Engineer: The target is a bacterial RNA polymerase sigma factor of the sigma-70 family, possibly just one domain, and the binder is a nanobody.

Target: MSDSGLMMGVITGDLYRSSTDYERGVSYIGLMEVMLEKIKKNNRLRVSDVDFFRGDSFQITSKDPINLLSIAVYIRAYLRSYSEKNDGKGMYDARLAISIDKVNKYRRDINSIFESAQIKSGKSLDLIENDEMMVFDSSLYDLKEIYSPSIILLDALLSMLSKPQSEILREIVYDRDASISEIAERLGKSKQVVYKTIKRGAVDKIIKFLDAHLSLLGMRFF

Starting nanobody: DVQLVESGGGLVQAGGSLGLSCAASGTSNIYIGVGWYRQAPGKQREMVATSTFLGRTYYADSAKGRFTISRDNAKNTVYLQMNSLKPEDTAVYYCNYIGVSIVDYYQSYWGQGTQVTVSS

Folding the sequences together gives this model.
């Protein structure tokens, strides 16, 4: 039996240091809102719902979470790409709790199960360590064992990205069909600069990681 | 090439009301925030009211309960309804749009300002 039930993905996130400056807070919230609308409108990302709460917090739900980790990477790259300074006051980023779970198909319980997954993801966000920005969990043991530890390395790479590296990563993840030439044109950069920036930030390795995750999900769980 | 045009200022008696508007043109940018600021003679410019991209609103303590920011996305216009005006509200009022482009650049756009004078 290849059908393993209904899959559900949840990202729960909040903006990093969103309340340190009044003027920053208004611009930062507005930027988050634009980002989440872009995610919602991209049919390839397969978002089912986006919810906002507490001004600086959000939750993304997907009933087809094959691209959920790509969404998380996009969020981090997008915010970091608009950071004003590298001194911590201007850094934009988000803490993210990511979960992919198998859910019961029985109609009577479906909304209750979705709400429980959303609450669980929110609780996982509260448990993220101060020096980390991401946590991954899953009710699927194999997925949890592969990605719960490996997310620590992905988080470290994302936290080391420069603004130019983040710009390029966000564009690639948002539009996987785009060529390096098209991305360079959109960013107003030469193709050679884009290629060098990809290598210095290991952006190509991050993309390879996302592709391996997507392939694993498609082969074993979808 | 973004142009902001404020209107609606003028002279009003204490306790009265005024509605300000600010229309934006040349609007290829995504606006992550809009707002109203004011500056009285000899004082620094201060925030009055702001609204985020999806319409969350923030008010200075001096404006809460008396002023309302709103916008009409179809007209690309932001409004400030000012009620129960006090002489302390006398200032030049400026609208502000905060844009962002695909390249990593924030740009703040300001109108020329409109005078609001509240007489006792």
């Amino acid at each position: 039996m290849s059908d393993s039930g209904l899959m559900m993905g949840v990202i729960t996130g909040d903006l990093y240091r969103s309340s340190t400056d009044y003027e920053r807070g208004v611009s930062y919230i507005g930027l988050m809102e634009v980002m989440l609308e872009k995610i919602k409108k991209n049919n390839r990302l397969r978002v089912s719902d986006v919810d906002f709460f507490r001004g600086d917090s959000f939750q993304i739900t997907s009933k087809d979470p094959i691209n959920l980790l790509s969404i998380a990477v996009y969020i981090r790259a997008y915010l970091r790409s608009y950071s004003e300074k590298n001194d911590g006051k201007g850094m934009y980023d988000a803490r993210l709790a990511i979960s992919i779970d198998k859910v019961n198909k029985y109609r009577r319980d479906i909304n209750s199960i979705f709400e429980s997954a959303q609450i669980k993801s929110g609780k996982s966000l509260d448990l993220i360590e101060n020096d980390e920005m991401m946590v991954f969990d899953s009710s699927l043991y194999d997925l949890k064992e592969i990605y719960s530890p490996s997310i620590i390395l992905l988080d470290a790479l994302l936290s080391m990205l420069s603004k130019p590296q983040s710009e390029i990563l966000r564009e690639i993840v948002y539009d996987r069909d785009a060529s390096i030439s098209e991305i360079a044109e959109r960013l107003g950069k030469s193709k050679q600069v884009v290629y060098k920036t990809i290598k210095r930030g290991a952006v190509d390795k991050i993309i390879k990681f996302l592709d391996a995750h997507l392939s694993l999900l498609g082969m074993r769980f979808f | 090439d973004v142009q902001l045009v404020e209107s609606g200022g003028g002279l009003v008696q204490a306790g009265g009301s005024l509605g300000l508007s600010c229309a934006a043109s040349g609007t290829s940018n995504i606006y992550i925030g809009v707002g109203w600021y004011r500056q009285a003679p000899g004082k620094q410019r201060e925030m009055v009211a702001t609204s985020t991209f999806l319409g969350r609103t923030y008010y200075a303590d001096s404006a809460k309960g008396r002023f309302t920011i709103s916008r009409d996305n179809a007209k690309n216009t932001v409004y400030l309804q000012m009620n129960s005006l006090k002489p302390e509200d006398t200032a030049v009022y400026y609208c502000n749009y905060i844009g962002v482009s695909i390249v990593d650049y924030y740009q703040s756009y300001w109108g020329q300002g409109t005078q609001v004078t509240v007489s006792s």

Numbering each chain sequentially, where is the site?

Analyst: It is mostly helical. The nanobody's CDR1 and CDR2 loops meet the target helix carrying Val26, Gly30 and Glu33, while CDR3 reaches target Tyr82 and Arg170. All structures and outcomes here are computed predictions, with nothing measured in a lab. Each round is compared with the best design so far, the reference.

Engineer: What happens with binder Ile102 to Pro, in CDR3? The isoleucine's backbone hydrogen-bonds to target Arg170.

Analyst: Predicted binding is about the same, so the starting design remains the reference. Proline keeps that bond, probably because it doesn't depend on the side chain.

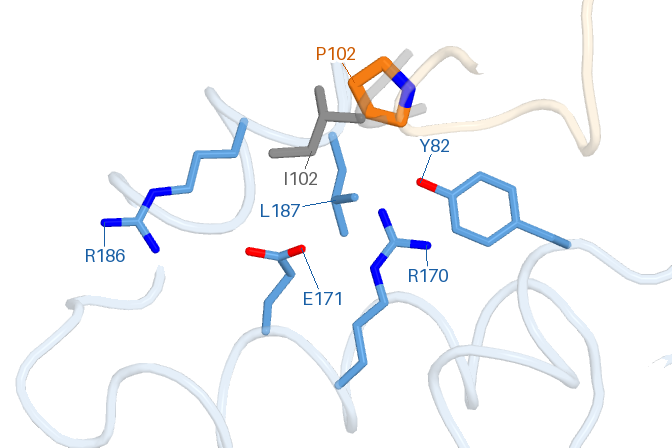
Ile102 to Pro, with the old side chain gray, the new one orange, and target residues including Arg170 and Arg186 blue. Throughout, dashed lines are the polar contacts of just the one model drawn; a bond that most other predictions lack is treated as absent in the text.

Engineer: Take Phe53 to Val, Leu54 to Phe and Tyr58 to Phe in CDR2, with Val103 to Ile in CDR3. Phe53 rests on target Gly30, Glu33 and Val34, Leu54 on target Glu33, Glu37 and Phe52, and both backbones bond to Glu33. Tyr58 touches target Val26, and Val103 target Leu187.

Analyst: That is a far poorer predicted binder and is dropped. It can't be placed reliably on the target, so no contacts show which replacement hurts.

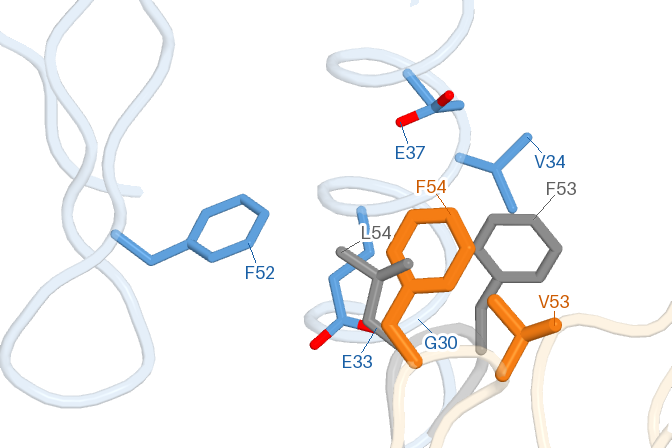
Leu54 to Phe and Phe53 to Val, beside target Glu33, Val34 and Phe52.

Engineer: What about Ile30 to Tyr in CDR1, with Ile98 to Ser, Val103 to Met and Tyr106 to Glu in CDR3? Ile30 meets target Val34, and Val103 target Leu187. Tyr106 leans on target Ser27, which Ile98 only grazes.

Analyst: It comes out far behind in the prediction, and the reference stands. With its placement uncertain too, the cause is unresolved.

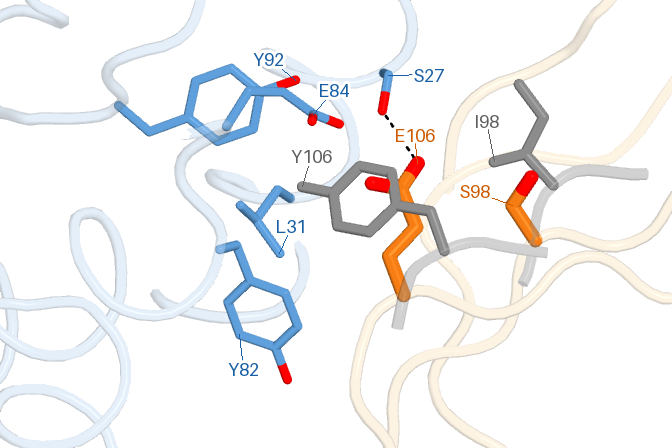
Tyr106 to Glu and Ile98 to Ser, near target Ser27, Tyr82 and Tyr92.

Engineer: And Tyr106 to Gln alone, replacing that ring against target Ser27?

Analyst: This is a better predicted binder and becomes the reference. Gln106 hydrogen-bonds to target Ser27 and Tyr92, so its flexible amide seems to fit between those hydroxyls better than the ring does.

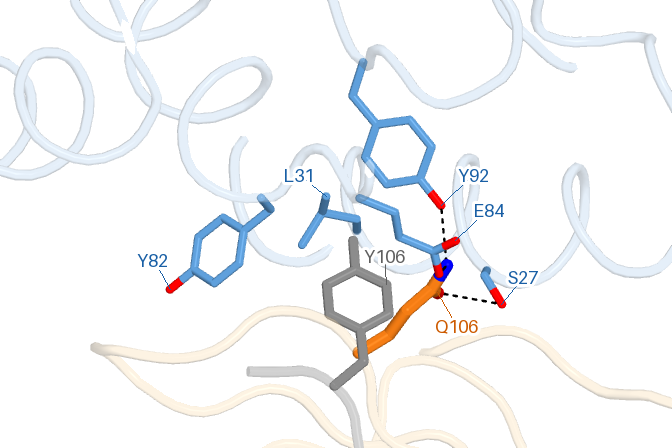
Tyr106 to Gln, with target Ser27, Tyr82 and Tyr92.

Engineer: How does Phe53 to Ile fare, where the ring covers target Gly30, Glu33 and Val34?

Analyst: The prediction puts it far behind, so Phe53 stays. No dependable binding arrangement emerges. Glycine leaves an open patch on a helix, which a flat ring plausibly covers better than a side chain branched near its backbone. The earlier valine fits that reading.

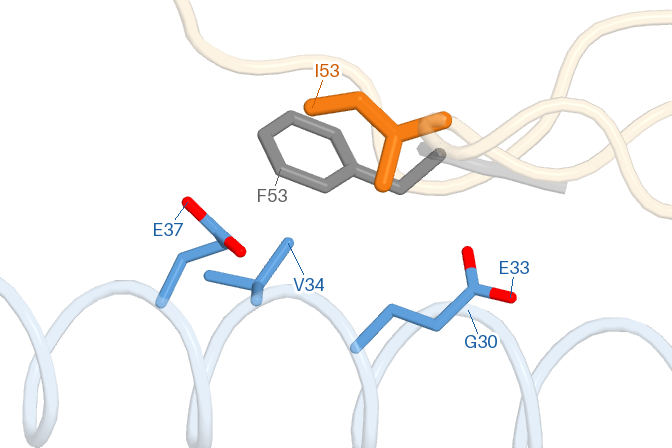
Phe53 to Ile, facing target Gly30, Glu33 and Val34.

Engineer: Suppose that same ring changes, Phe53 to Tyr, along with Asp104 to Ser in CDR3. The aspartate just brushes target Tyr82.

Analyst: The pair comes out ahead in the prediction, and both carry forward. Tyr53 keeps the ring's contacts. Ser104 sits against target Tyr82 and hydrogen-bonds to target Glu167, Arg170 and the Ser81 backbone, while its own backbone bonds to target Lys163. Gln106 trades target Ser27 for the Tyr82 backbone. Removing a negative charge near Glu167 may help, though neither replacement is tested alone.

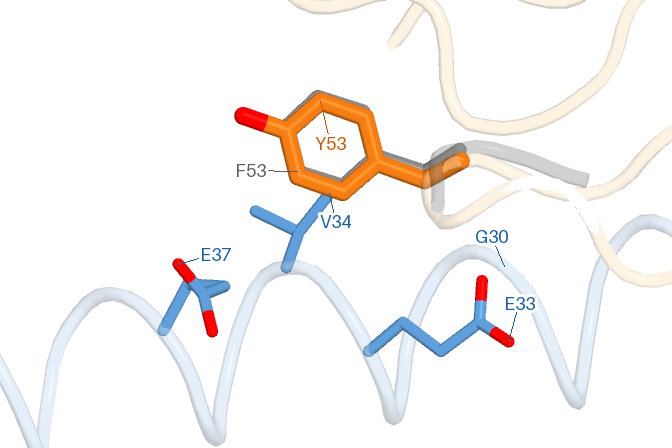
Phe53 to Tyr, beside target Gly30, Glu33 and Val34.

Engineer: Consider Ile32 to Pro, Tyr53 to Trp, Gly55 to Ile and Ile102 to Thr. Ile32, in CDR1, touches target Ser27, Gly30 and Leu31, beside Tyr53's patch. Binder Gly55 skims target Glu33. Ile102 meets target Glu171 and Arg186 and bonds to Arg170.

Analyst: The result is a much poorer predicted binder, so none is kept. Trp53 adds a bond to target Glu37 and Thr102 keeps its backbone bond, but Pro32 loses target Ser27, Ile55 finds no stable partner, and binder Arg56 loses its bond to the target's Gly55 backbone. Adding proline or removing glycine may distort the loops.

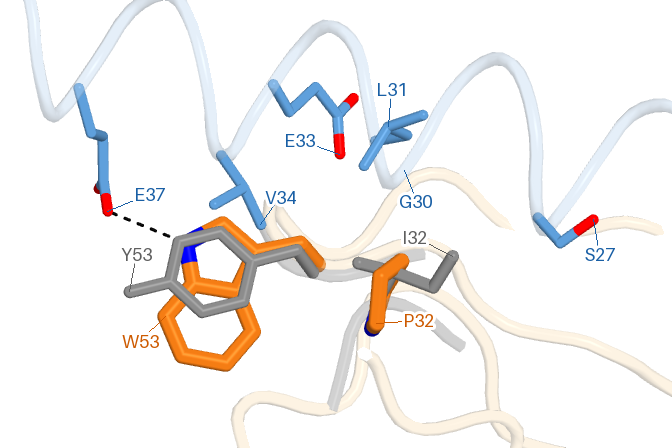
Tyr53 to Trp and Ile32 to Pro, with target Ser27, Gly30 and Glu37.

Engineer: What of Ile30 to Met, Thr52 to Pro, Leu54 to Ser and Ser101 to Thr? Thr52 touches target Val26 and Ile29 and bonds to Glu33. Ile30 meets target Val34, Leu54 target Glu33, Glu37 and Phe52, and Ser101's backbone bonds to target Tyr82.

Analyst: It falls far behind in the prediction and is discarded. There is no trustworthy placement to inspect, but losing the threonine hydroxyl and the leucine's bulk could undermine CDR2.

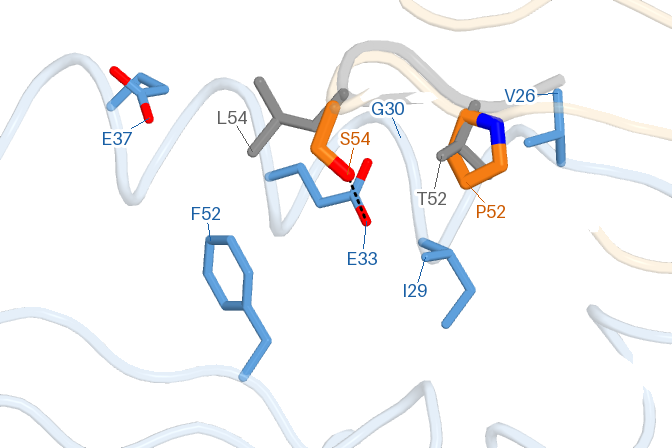
Thr52 to Pro and Leu54 to Ser, near target Ile29, Glu33 and Phe52.

Engineer: Now Thr52 to Arg and Leu54 to Lys, both at target Glu33, with Tyr58 to Asp and Ser104 to Val. Tyr58 lies against target Tyr22 and Val26, and Ser104 holds the network around target Glu167 and Arg170.

Analyst: This too is a far poorer predicted binder, leaving the reference unchanged. Its contacts can't be read with confidence. Positive charges near Glu33 apparently don't compensate for disturbed packing and lost hydroxyls.

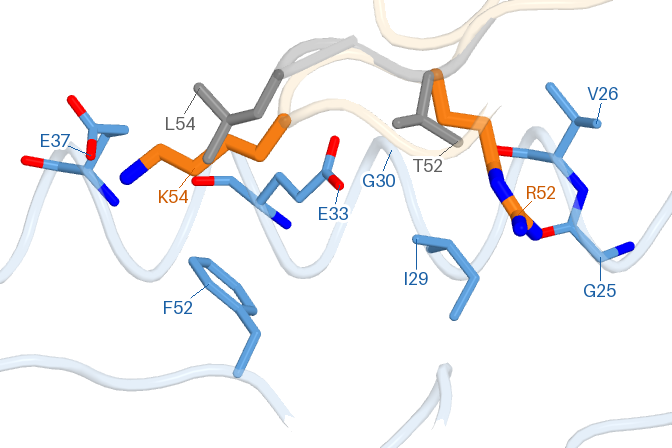
Leu54 to Lys and Thr52 to Arg, laid onto the reference's pose near target Ile29, Glu33 and Glu37.

Engineer: And Tyr58 to Phe with Ile102 to Thr? The tyrosine touches target Tyr22 and Val26, the isoleucine target Arg170, Glu171 and Arg186.

Analyst: They come out about level in the prediction and aren't adopted. Phe58 retains Tyr22, and Thr102 only the backbone bond to Arg170, suggesting the lost packing matters little.

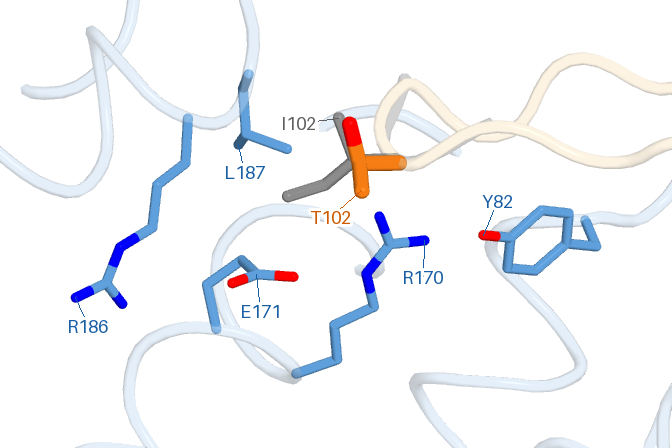
Ile102 to Thr, with target Arg170, Glu171 and Arg186.

Engineer: How about Tyr31 to Thr in CDR1, plus Val100 to Ile, Val103 to Ala and Gln106 to Ile? Tyr31 has no lasting contact. Val100 touches target Tyr82, Val103 target Leu187, and Gln106 bonds to the target's Tyr82 backbone.

Analyst: Together they make a better predicted binder, the new reference. Ile100 reaches target Leu31 as well as Tyr82, and Ile106 nestles against target Tyr82 and Tyr92. Ala103 hardly engages, and Ser101 loses its backbone bond. Fuller hydrophobic packing may outweigh the lost hydrogen bonds, but no single replacement can be credited.

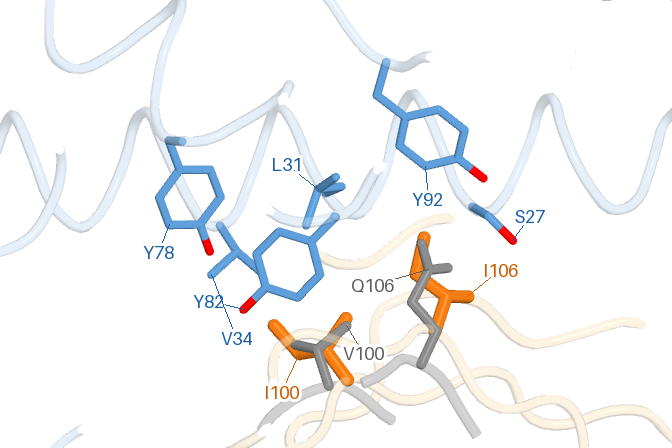
Gln106 to Ile and Val100 to Ile, among target Leu31, Tyr82 and Tyr92.

Engineer: Take Tyr58 to Phe with Ser101 to Asp. Tyr58 now only grazes target Ile29 and Gly55, as Ser101 does target Tyr82.

Analyst: Predicted binding hardly moves, and the reference holds. Phe58 settles against Ile29, while Asp101 stays marginal, probably too peripheral for its charge to matter.

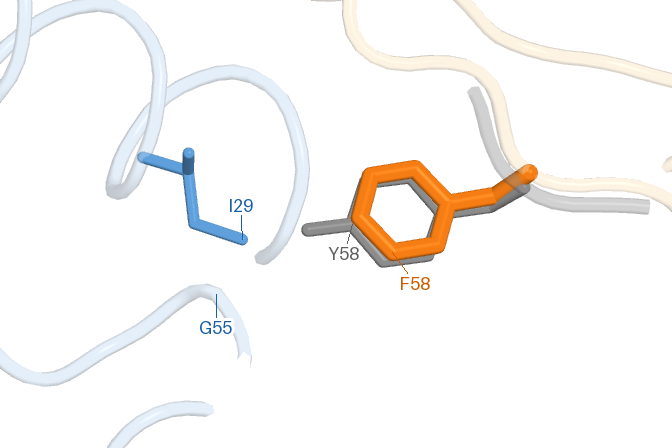
Tyr58 to Phe, beside target Ile29 and Gly55.

Engineer: What about Ile100 to Pro and Ser104 to Tyr? Ile100 spans target Leu31 and Tyr82, and Ser104 bonds to target Lys163, Glu167 and Arg170.

Analyst: That round ends far behind in the prediction and is set aside. Pro100 loses Leu31. Tyr104 keeps a bond to Glu167 and gains others to target Ser83 and Lys189, but loses target Tyr82 and Arg170. The bulky ring, the proline or both may force CDR3 into a less favorable position.

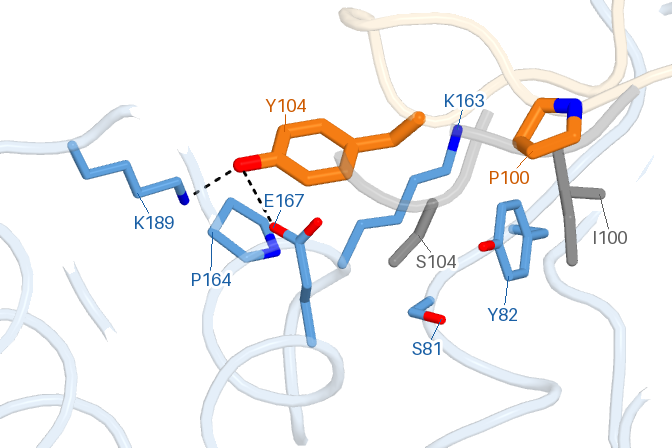
Ser104 to Tyr and Ile100 to Pro, with the old binder laid onto the new pose near target Tyr82, Lys163 and Glu167.

Engineer: And Tyr58 to Phe by itself, from that light contact with target Ile29 and Gly55?

Analyst: The prediction is roughly a tie, so Tyr58 remains. Phe58 again rests on Ile29. The hydroxyl appears dispensable here.

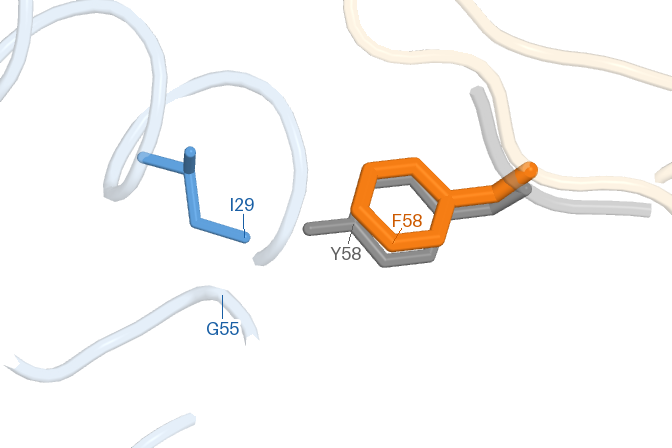
Tyr58 to Phe alone, with target Ile29 and Gly55.

Engineer: Which design is best overall?

Analyst: The current reference, a far better predicted binder than the start, with a confidently modelled interface. It carries Tyr31 to Thr, Phe53 to Tyr, Val100 to Ile, Val103 to Ala, Asp104 to Ser and Tyr106 to Ile.

Its sequence: DVQLVESGGGLVQAGGSLGLSCAASGTSNITIGVGWYRQAPGKQREMVATSTYLGRTYYADSAKGRFTISRDNAKNTVYLQMNSLKPEDTAVYYCNYIGISIASYIQSYWGQGTQVTVSS

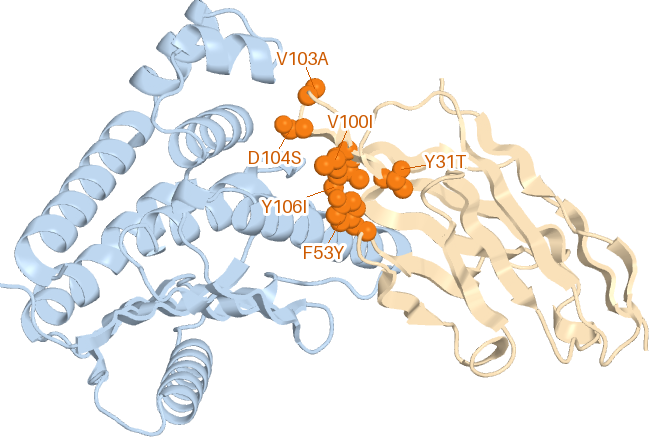
The whole complex, with the target pale blue, the binder pale orange, and side chains that differ from the start as orange spheres.

Engineer: So what does this target want from a binder?

Analyst: The predictions favor phenylalanine or tyrosine at binder position 53, over target Gly30, with binder Ile32 alongside and binder Thr52, Leu54 and Arg56 holding target Glu33. In CDR3, they favor a small hydrogen-bonding serine at 104 and isoleucines at 100 and 106 around target Tyr82, though that evidence comes from combined replacements. Binder positions 58, 101 and 102 tolerate some change without gain. The clearest thing to avoid is isoleucine at 53. Prolines at 32, 52 or 100, positive charges at 52 and 54, and valine or tyrosine at 104 are also suspect, each appearing only in combinations that are far poorer predicted binders.